# Side-chain swaps in a nanobody against a Neisseriaceae phage associated protein

The target is a phage associated protein from Neisseriaceae, possibly just one domain of it: MHTFDLTWGLPHNGRTCRRAVLRPLTIGGELAAIAEIDELPPLADDAAASAQTERGVRETLIYWSHQISIEGVPPDVLTADYLMDNLVSEDYKQILGEMAILVKKSTAASDGHAPDETAAQAETGA

The starting nanobody, numbered sequentially along its chain: QVQLQESGGGLVQAGGSLRLSCTASGRTFRPNLMGWFRQAPGKEREFVATVGRFVDFTDYADSVKGRFTISRDNAKNTVYLQMNSLKPEDTAVYYCAASNLIVGLYSGKKVYWGQGTQVTVSS

In silico complex, binder last:
Amino acid sequence: MHTFDLTWGLPHNGRTCRRAVLRPLTIGGELAAIAEIDELPPLADDAAASAQTERGVRETLIYWSHQISIEGVPPDVLTADYLMDNLVSEDYKQILGEMAILVKKSTAASDGHAPDETAAQAETGA
Amino acid sequence: QVQLQESGGGLVQAGGSLRLSCTASGRTFRPNLMGWFRQAPGKEREFVATVGRFVDFTDYADSVKGRFTISRDNAKNTVYLQMNSLKPEDTAVYYCAASNLIVGLYSGKKVYWGQGTQVTVSS
């Protein structure tokens, strides 16, 4: 669990809410995010670069909606659309940095694992 | 289909410089995060650097801060790693990596990988 204050914050009920809590994504949250992404309209093969950027940001915000809490913002309000409309780019950059810190702390705490050569490589295919 | 193609590796003497390039290709593939990992013989693959497309976000492993600079050309869908003041300890296969997920990128999971390019730094 990782806590910090957003620089600009998010609006709810006439207040600016800044206190953020980052948690590791649960299996349930990951499956929900995958399902939400699957429902997005597919991008055309010739989609503009701006549409591609928006899609990448939207996918990121979908995942974040399942692992970020904001003090004063109900969980059912804190959706990808809410974040798209209200999260300024400076705060988006801040969350990237705080997520990186969270992952590095988690990785360092578990670094006693020493995988063999076969297990150490991750491969992706298209 | 998504592909990452690295170039720019080679042999260089300690103190020298190299510039690695990686171009992402495939239909509508423009990952929000691109970066570099490296793997030395007998070691696990480790994070080197990442750069964001949407926001001006960069991050580096402590071992390369101040010596390596990551940058990107969004029009060419290409990421660059400028490696200066190279040390024998930098010898490794360098892998381009791409993801839309910051957590995935650092963990090496849910990441698209390139084929790798060898960097050898002689003393």

Every structure and outcome here is a computed prediction, and none comes from a binding measurement.

Trial 1. With the starting design as the template, the swap is aspartate 59 to arginine, in the binder's CDR2 loop. Asp59 forms a salt bridge with the target's Lys104. The result is a large predicted loss, and the variant has no reliable placement on the target. Arginine would put a long, positively charged side chain beside a positive lysine, so repulsion is a likely cause.

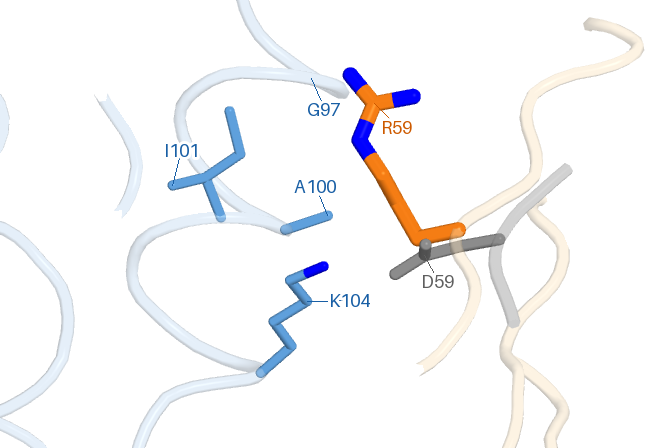
Aspartate 59 to arginine near the target's Ala100 and Lys104, with the old side chain gray, the new one orange and target residues blue. Throughout, dashed lines are the polar contacts of just the one model drawn; the text goes by what most predictions agree on, which may be fewer bonds.

Trial 2. Also in CDR2, phenylalanine 57 to leucine replaces a ring that rests against the target's Leu96. This is predicted to destabilize the complex severely, leaving the binding position uncertain. Leucine is still hydrophobic, but it probably cannot cover this stretch of helix as a broad, flat ring does.

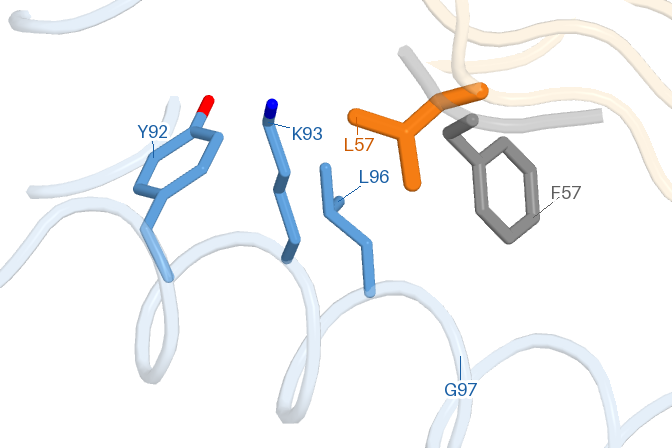
Phenylalanine 57 to leucine, with the target's Tyr92, Lys93, Leu96 and Gly97.

Trial 3. The swap is tyrosine 106 to asparagine in CDR3, where the tyrosine lies across the target's Ala100, Val103 and Lys104. A predicted loss follows, with no dependable binding arrangement. Short, polar asparagine is presumably a poor cover for the methyl groups and lysine stem found there.

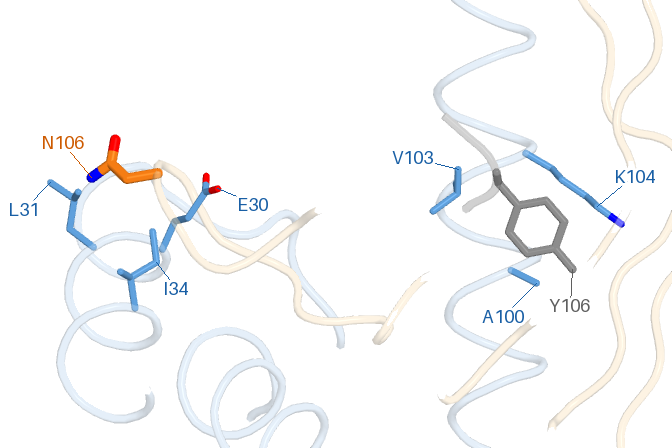
Tyrosine 106 to asparagine, overlaid on the template's pose near the target's Ala100, Val103 and Lys104.

Trial 4. Phenylalanine 54 to leucine alters a CDR2 residue that touches the target's Thr53, Val57, Ser89 and Tyr92. Predicted stability is about the same, and the template stays. Leu54 keeps only Val57 and Tyr92, but the nanobody shifts: its Asn32 gains hydrogen bonds to the target's Thr60 and Tyr92, and its Ile102 reaches the target's Ala100. These additions may offset the smaller side chain.

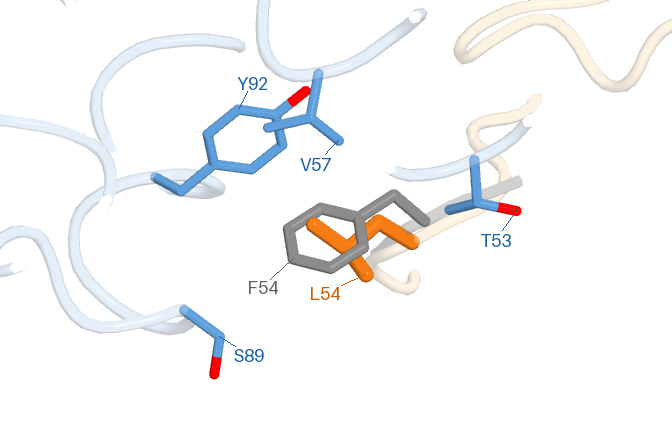
Phenylalanine 54 to leucine among the target's Thr53, Val57, Ser89 and Tyr92.

Trial 5. Phenylalanine 57 to isoleucine changes the binder ring that sits on the target's Leu96. The predicted loss is large, and no clear docking position emerges. Isoleucine branches closer to the backbone than leucine does, yet fares similarly, which suggests that the missing ring matters more than the branching.

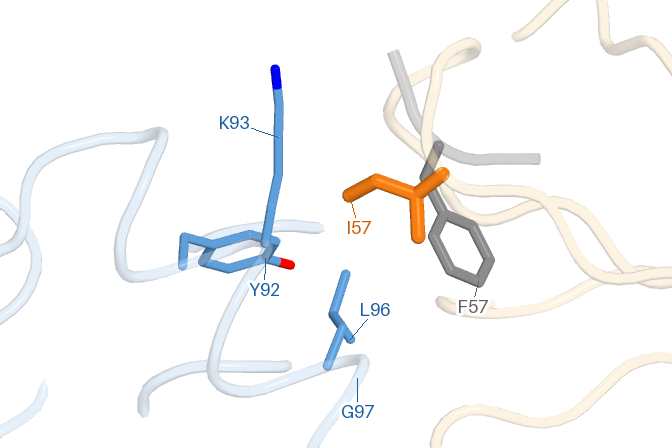
Phenylalanine 57 to isoleucine, with the target's Tyr92, Lys93, Leu96 and Gly97.

Trial 6. In CDR3, valine 111 to tryptophan enlarges a residue that has no consistent contact with the target. The swap is predicted to destabilize the complex, whose arrangement becomes doubtful. The contacts do not explain this, though a bulky ring might disturb the base of the loop.

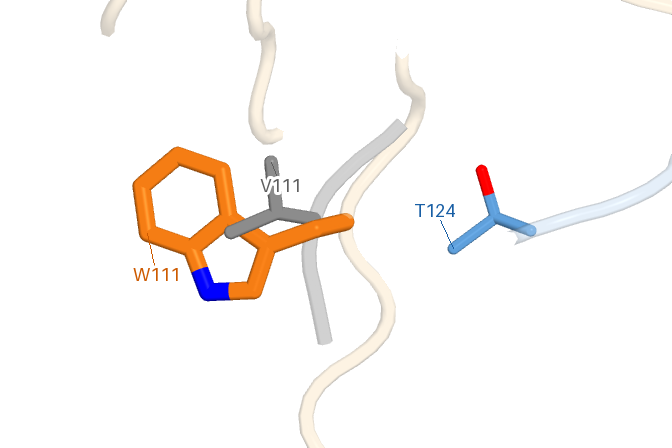
Valine 111 to tryptophan, overlaid on the template's pose, with the target's Thr124.

Trial 7. Phenylalanine 57 to valine puts a small, branched side chain where the binder's ring meets the target's Leu96. It brings a large predicted loss, again without a trustworthy placement. With leucine, isoleucine and valine all falling short, hydrophobicity alone seems insufficient, and the size or flatness of the ring is probably what counts.

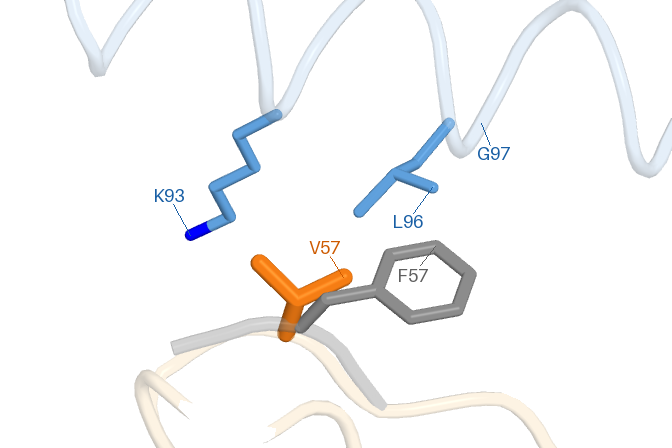
Phenylalanine 57 to valine, overlaid on the template's pose beside the target's Lys93, Leu96 and Gly97.

Trial 8. The swap is aspartate 56 to isoleucine, at a CDR2 residue whose backbone makes a hydrogen bond with the target's Lys93. The complex is predicted to be strongly destabilized, with its geometry unresolved. Isoleucine has the same backbone atoms, so that contact gives no direct explanation. Aspartate often supports tight turns that suit branched residues poorly, and it may do so here.

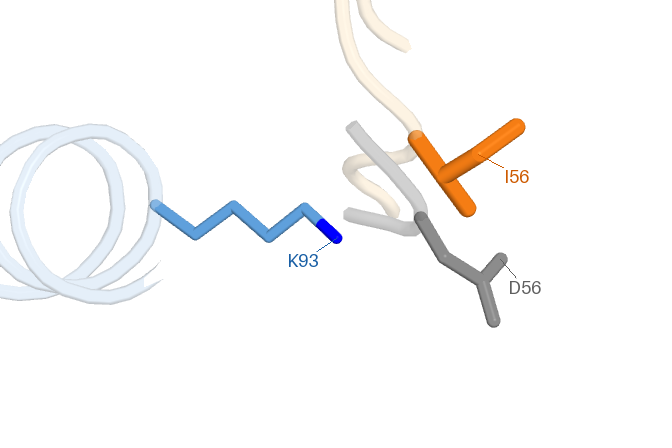
Aspartate 56 to isoleucine beside the target's Lys93.

Trial 9. Next door in CDR2, valine 55 to tyrosine replaces a compact side chain tucked against the target's Tyr92 and Lys93. The outcome is a predicted loss, and the nanobody no longer settles in a definite spot. There may be too little room for a ring so close to the helix.

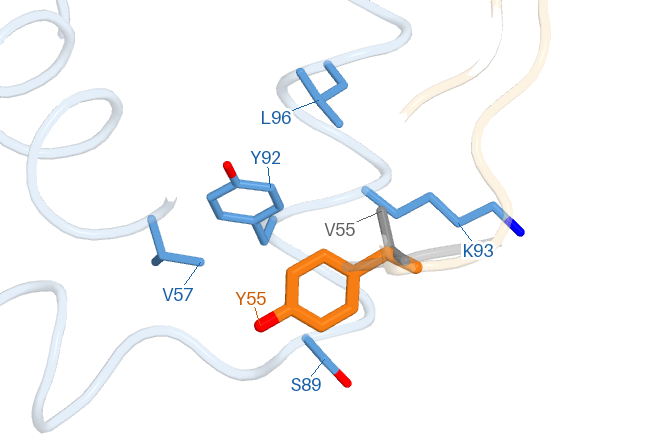
Valine 55 to tyrosine, with the target's Ser89, Tyr92, Lys93 and Leu96.

Trial 10. Isoleucine 102 to phenylalanine changes a CDR3 residue that leans on the target's Leu96 and Met99. The prediction is essentially unchanged, so the template stays. Phe102 keeps both partners and adds Ala100, while a shift in position separates the binder's Val103 from the target's Val103. This hydrophobic patch appears to accept either shape.

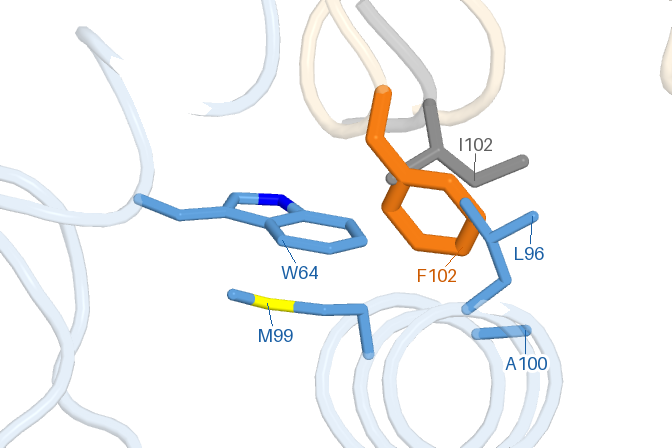
Isoleucine 102 to phenylalanine among the target's Trp64, Leu96, Met99 and Ala100.

Trial 11. Valine 103 to alanine trims the CDR3 side chain that touches the target's own Val103. This is a predicted gain, and the variant becomes the template. Ala103 only grazes the target's Met99 and Val103, and as the nanobody moves, its Thr28 leaves the target's Asp45. Lost contacts do not account for a gain, but the smaller residue may let the loop seat more comfortably.

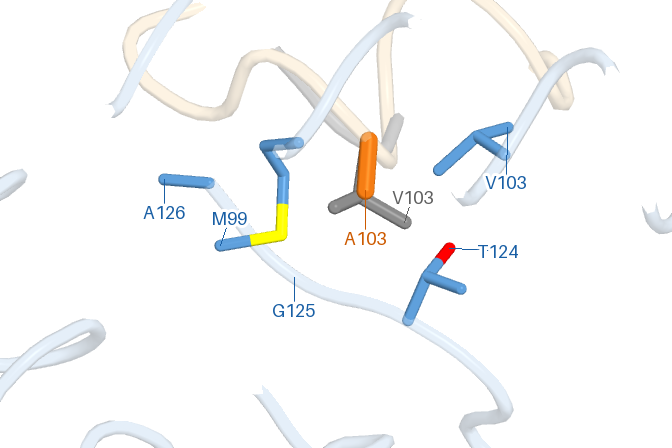
Valine 103 to alanine near the target's Met99 and Val103.

Trial 12. On the template carrying Ala103, the swap is leucine 33 to phenylalanine in CDR1, where the leucine just brushes the target's Leu96. It is predicted to stabilize the complex greatly, and Phe33 joins the template. The ring sits firmly against Leu96, although the accompanying shift takes the binder's Lys110 away from the target's Glu30. Phenylalanine likely fills a hydrophobic gap that leucine leaves open.

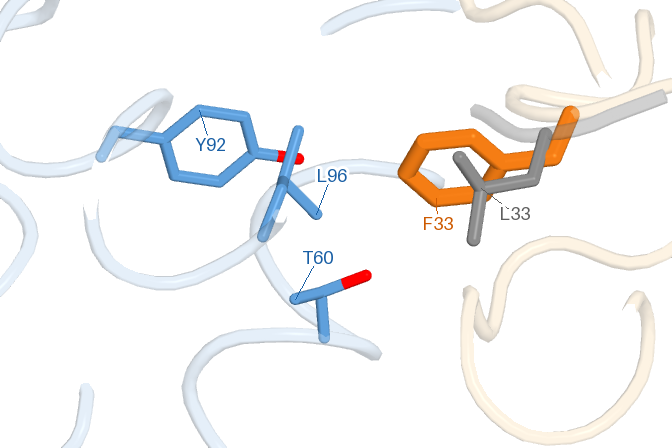
Leucine 33 to phenylalanine, with the target's Thr60, Tyr92 and Leu96.

Trial 13. Phenylalanine 57 to leucine returns, this time with Phe33 and Ala103 in the binder. Here Phe57 covers both Leu96 and Gly97 of the target. Once more the predicted loss is large and the placement unreliable. Phe33 apparently cannot stand in for it, perhaps because glycine, having no side chain, exposes a flat piece of helix that suits the Phe57 ring.

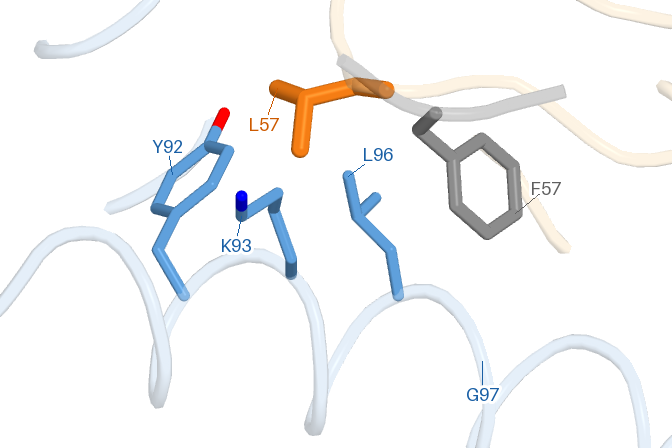
Phenylalanine 57 to leucine in the updated template, with the target's Tyr92, Lys93, Leu96 and Gly97.

Trial 14. Arginine 30 to glycine removes a CDR1 side chain that lies along the target's Ala49 and Gln52, at a residue whose backbone also hydrogen bonds to Gln52. Little changes in predicted stability, and the swap is not kept. Gly30 only skims Gln52, but the repositioned binder gains a hydrogen bond from Asn32 to the target's Gly56 backbone, and its Phe54 meets the target's Ser89. The arginine's contacts seem replaceable.

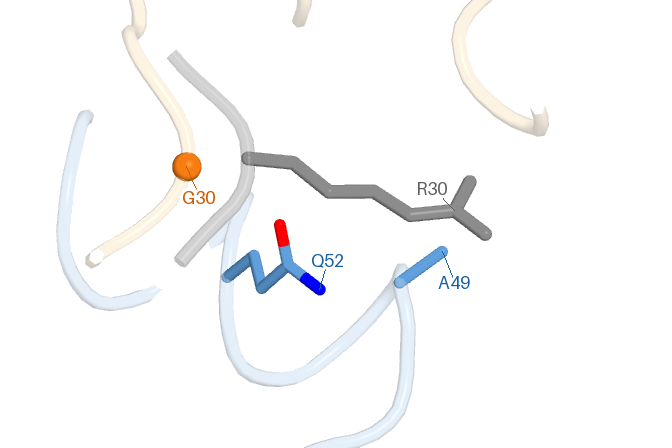
Arginine 30 to glycine beside the target's Ala49 and Gln52.

Trial 15. Aspartate 59 to serine takes the charge off the CDR2 residue paired with the target's Lys104. The predicted effect is neutral, and the template keeps Asp59. Ser59 has no lasting target contact, and the interface rearranges. The binder's Asn32 trades its hydrogen bond to the target's Tyr92 for one to the Gly56 backbone, and its Asn100 loses the target's Gly56 and Glu59. Its Tyr106 gains a hydrogen bond to the target's Leu96 backbone and a contact with Met99. The salt bridge thus looks dispensable, suggesting that arginine's trouble in trial 1 is its charge or bulk.

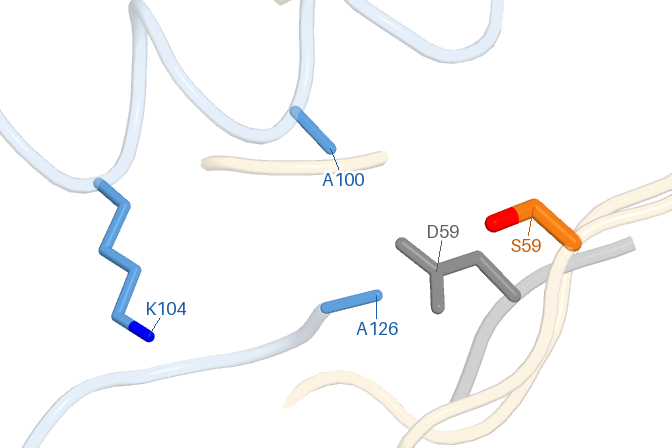
Aspartate 59 to serine near the target's Ala100 and Lys104.

Trial 16. Phenylalanine 33 to glycine strips away the CDR1 ring that presses on the target's Leu96. A predicted loss results, and Phe33 is retained. Gly33 makes no sustained contact, and the binder's Lys65 comes close to the target's like-charged Lys104. That repulsion may contribute, but the leucine and glycine results together point to a space that needs filling.

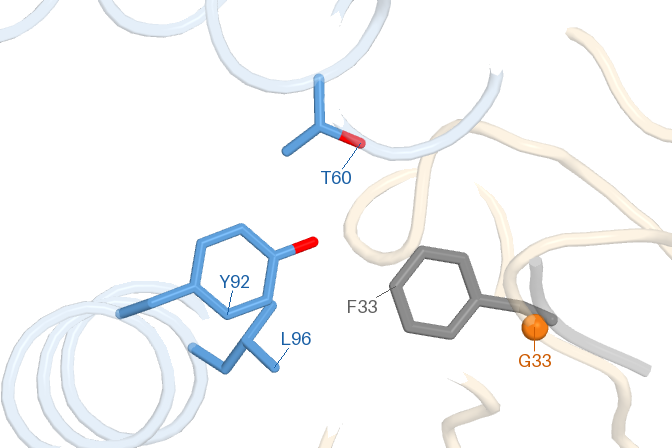
Phenylalanine 33 to glycine, with the target's Thr60, Tyr92 and Leu96.

Trial 17. In CDR3, serine 107 to leucine replaces a residue in only glancing contact with the target's Glu123. Neither a gain nor a loss is predicted, and the template stands. Leu107 does reach the target's Val103, but this contact may be too exposed to add much.

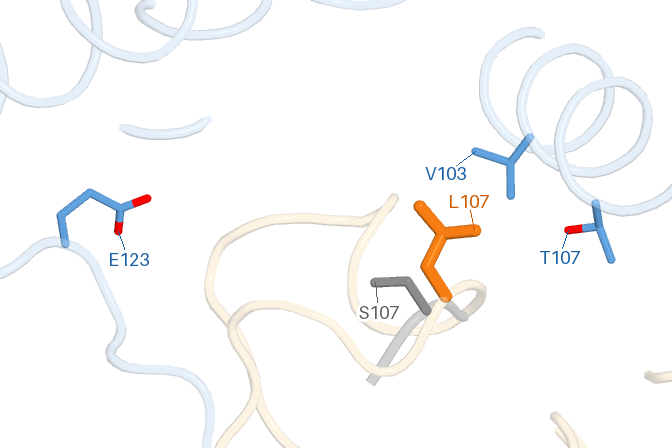
Serine 107 to leucine near the target's Val103, Thr107 and Glu123.

Trial 18. Leucine 101 to tyrosine changes a CDR3 residue that rests on the target's Glu59 and Tyr63. The swap is predicted to stabilize the complex and is carried forward. Tyr101 keeps Tyr63 and touches the target's Leu25 in place of Glu59. With the binder shifted, its Phe33, Ile102 and Lys110 pick up the target's Thr60, Trp64 and Glu30, respectively. The longer aromatic side chain probably spans this hydrophobic surface better, and the new seating may help too.

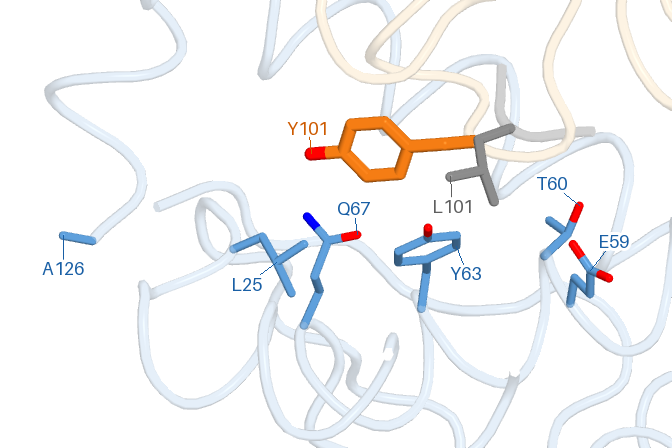
Leucine 101 to tyrosine among the target's Leu25, Glu59, Thr60 and Tyr63.

The best design overall combines valine 103 to alanine, leucine 33 to phenylalanine and leucine 101 to tyrosine. It shows a large predicted gain over the start, and its interface is modelled with confidence.

Its sequence is: QVQLQESGGGLVQAGGSLRLSCTASGRTFRPNFMGWFRQAPGKEREFVATVGRFVDFTDYADSVKGRFTISRDNAKNTVYLQMNSLKPEDTAVYYCAASNYIAGLYSGKKVYWGQGTQVTVSS

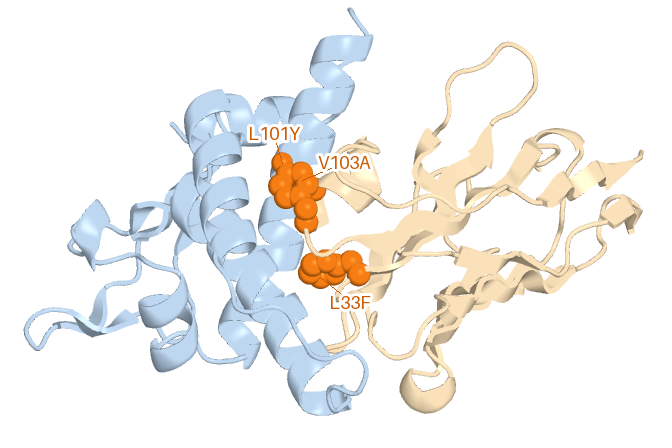
The whole final complex, with the target pale blue, the binder pale orange and the side chains that differ from the start as orange spheres.

For this largely helical site, the predictions favor aromatic rings in specific places. The binder's Phe33 and Phe57 both cover the target's Leu96, its Tyr101 spans the target's Leu25 and Tyr63, and its Tyr106 lies over the target's Ala100, Val103 and Lys104. Binder positions 54 and 102 accept either of the aromatic and aliphatic side chains tried, while alanine is preferred to valine at 103.

Polar contacts accompany this packing in the final model. The binder's Asn32 hydrogen bonds to the target's Thr60 and Tyr92, Asn100 to Glu59 and Thr60, and Arg53 to Thr53, and Lys110 forms a salt bridge with Glu30, though none of these binder residues is tested by a swap. Binder position 59 takes aspartate or serine, and positions 30 and 107 tolerate the changes tried.

The predictions argue against aliphatic replacements for the binder's Phe57, glycine at 33, asparagine at 106 and arginine at 59, opposite the target's Lys104. They also favor keeping Asp56 over isoleucine, and the compact valines at 55 and 111 over large rings.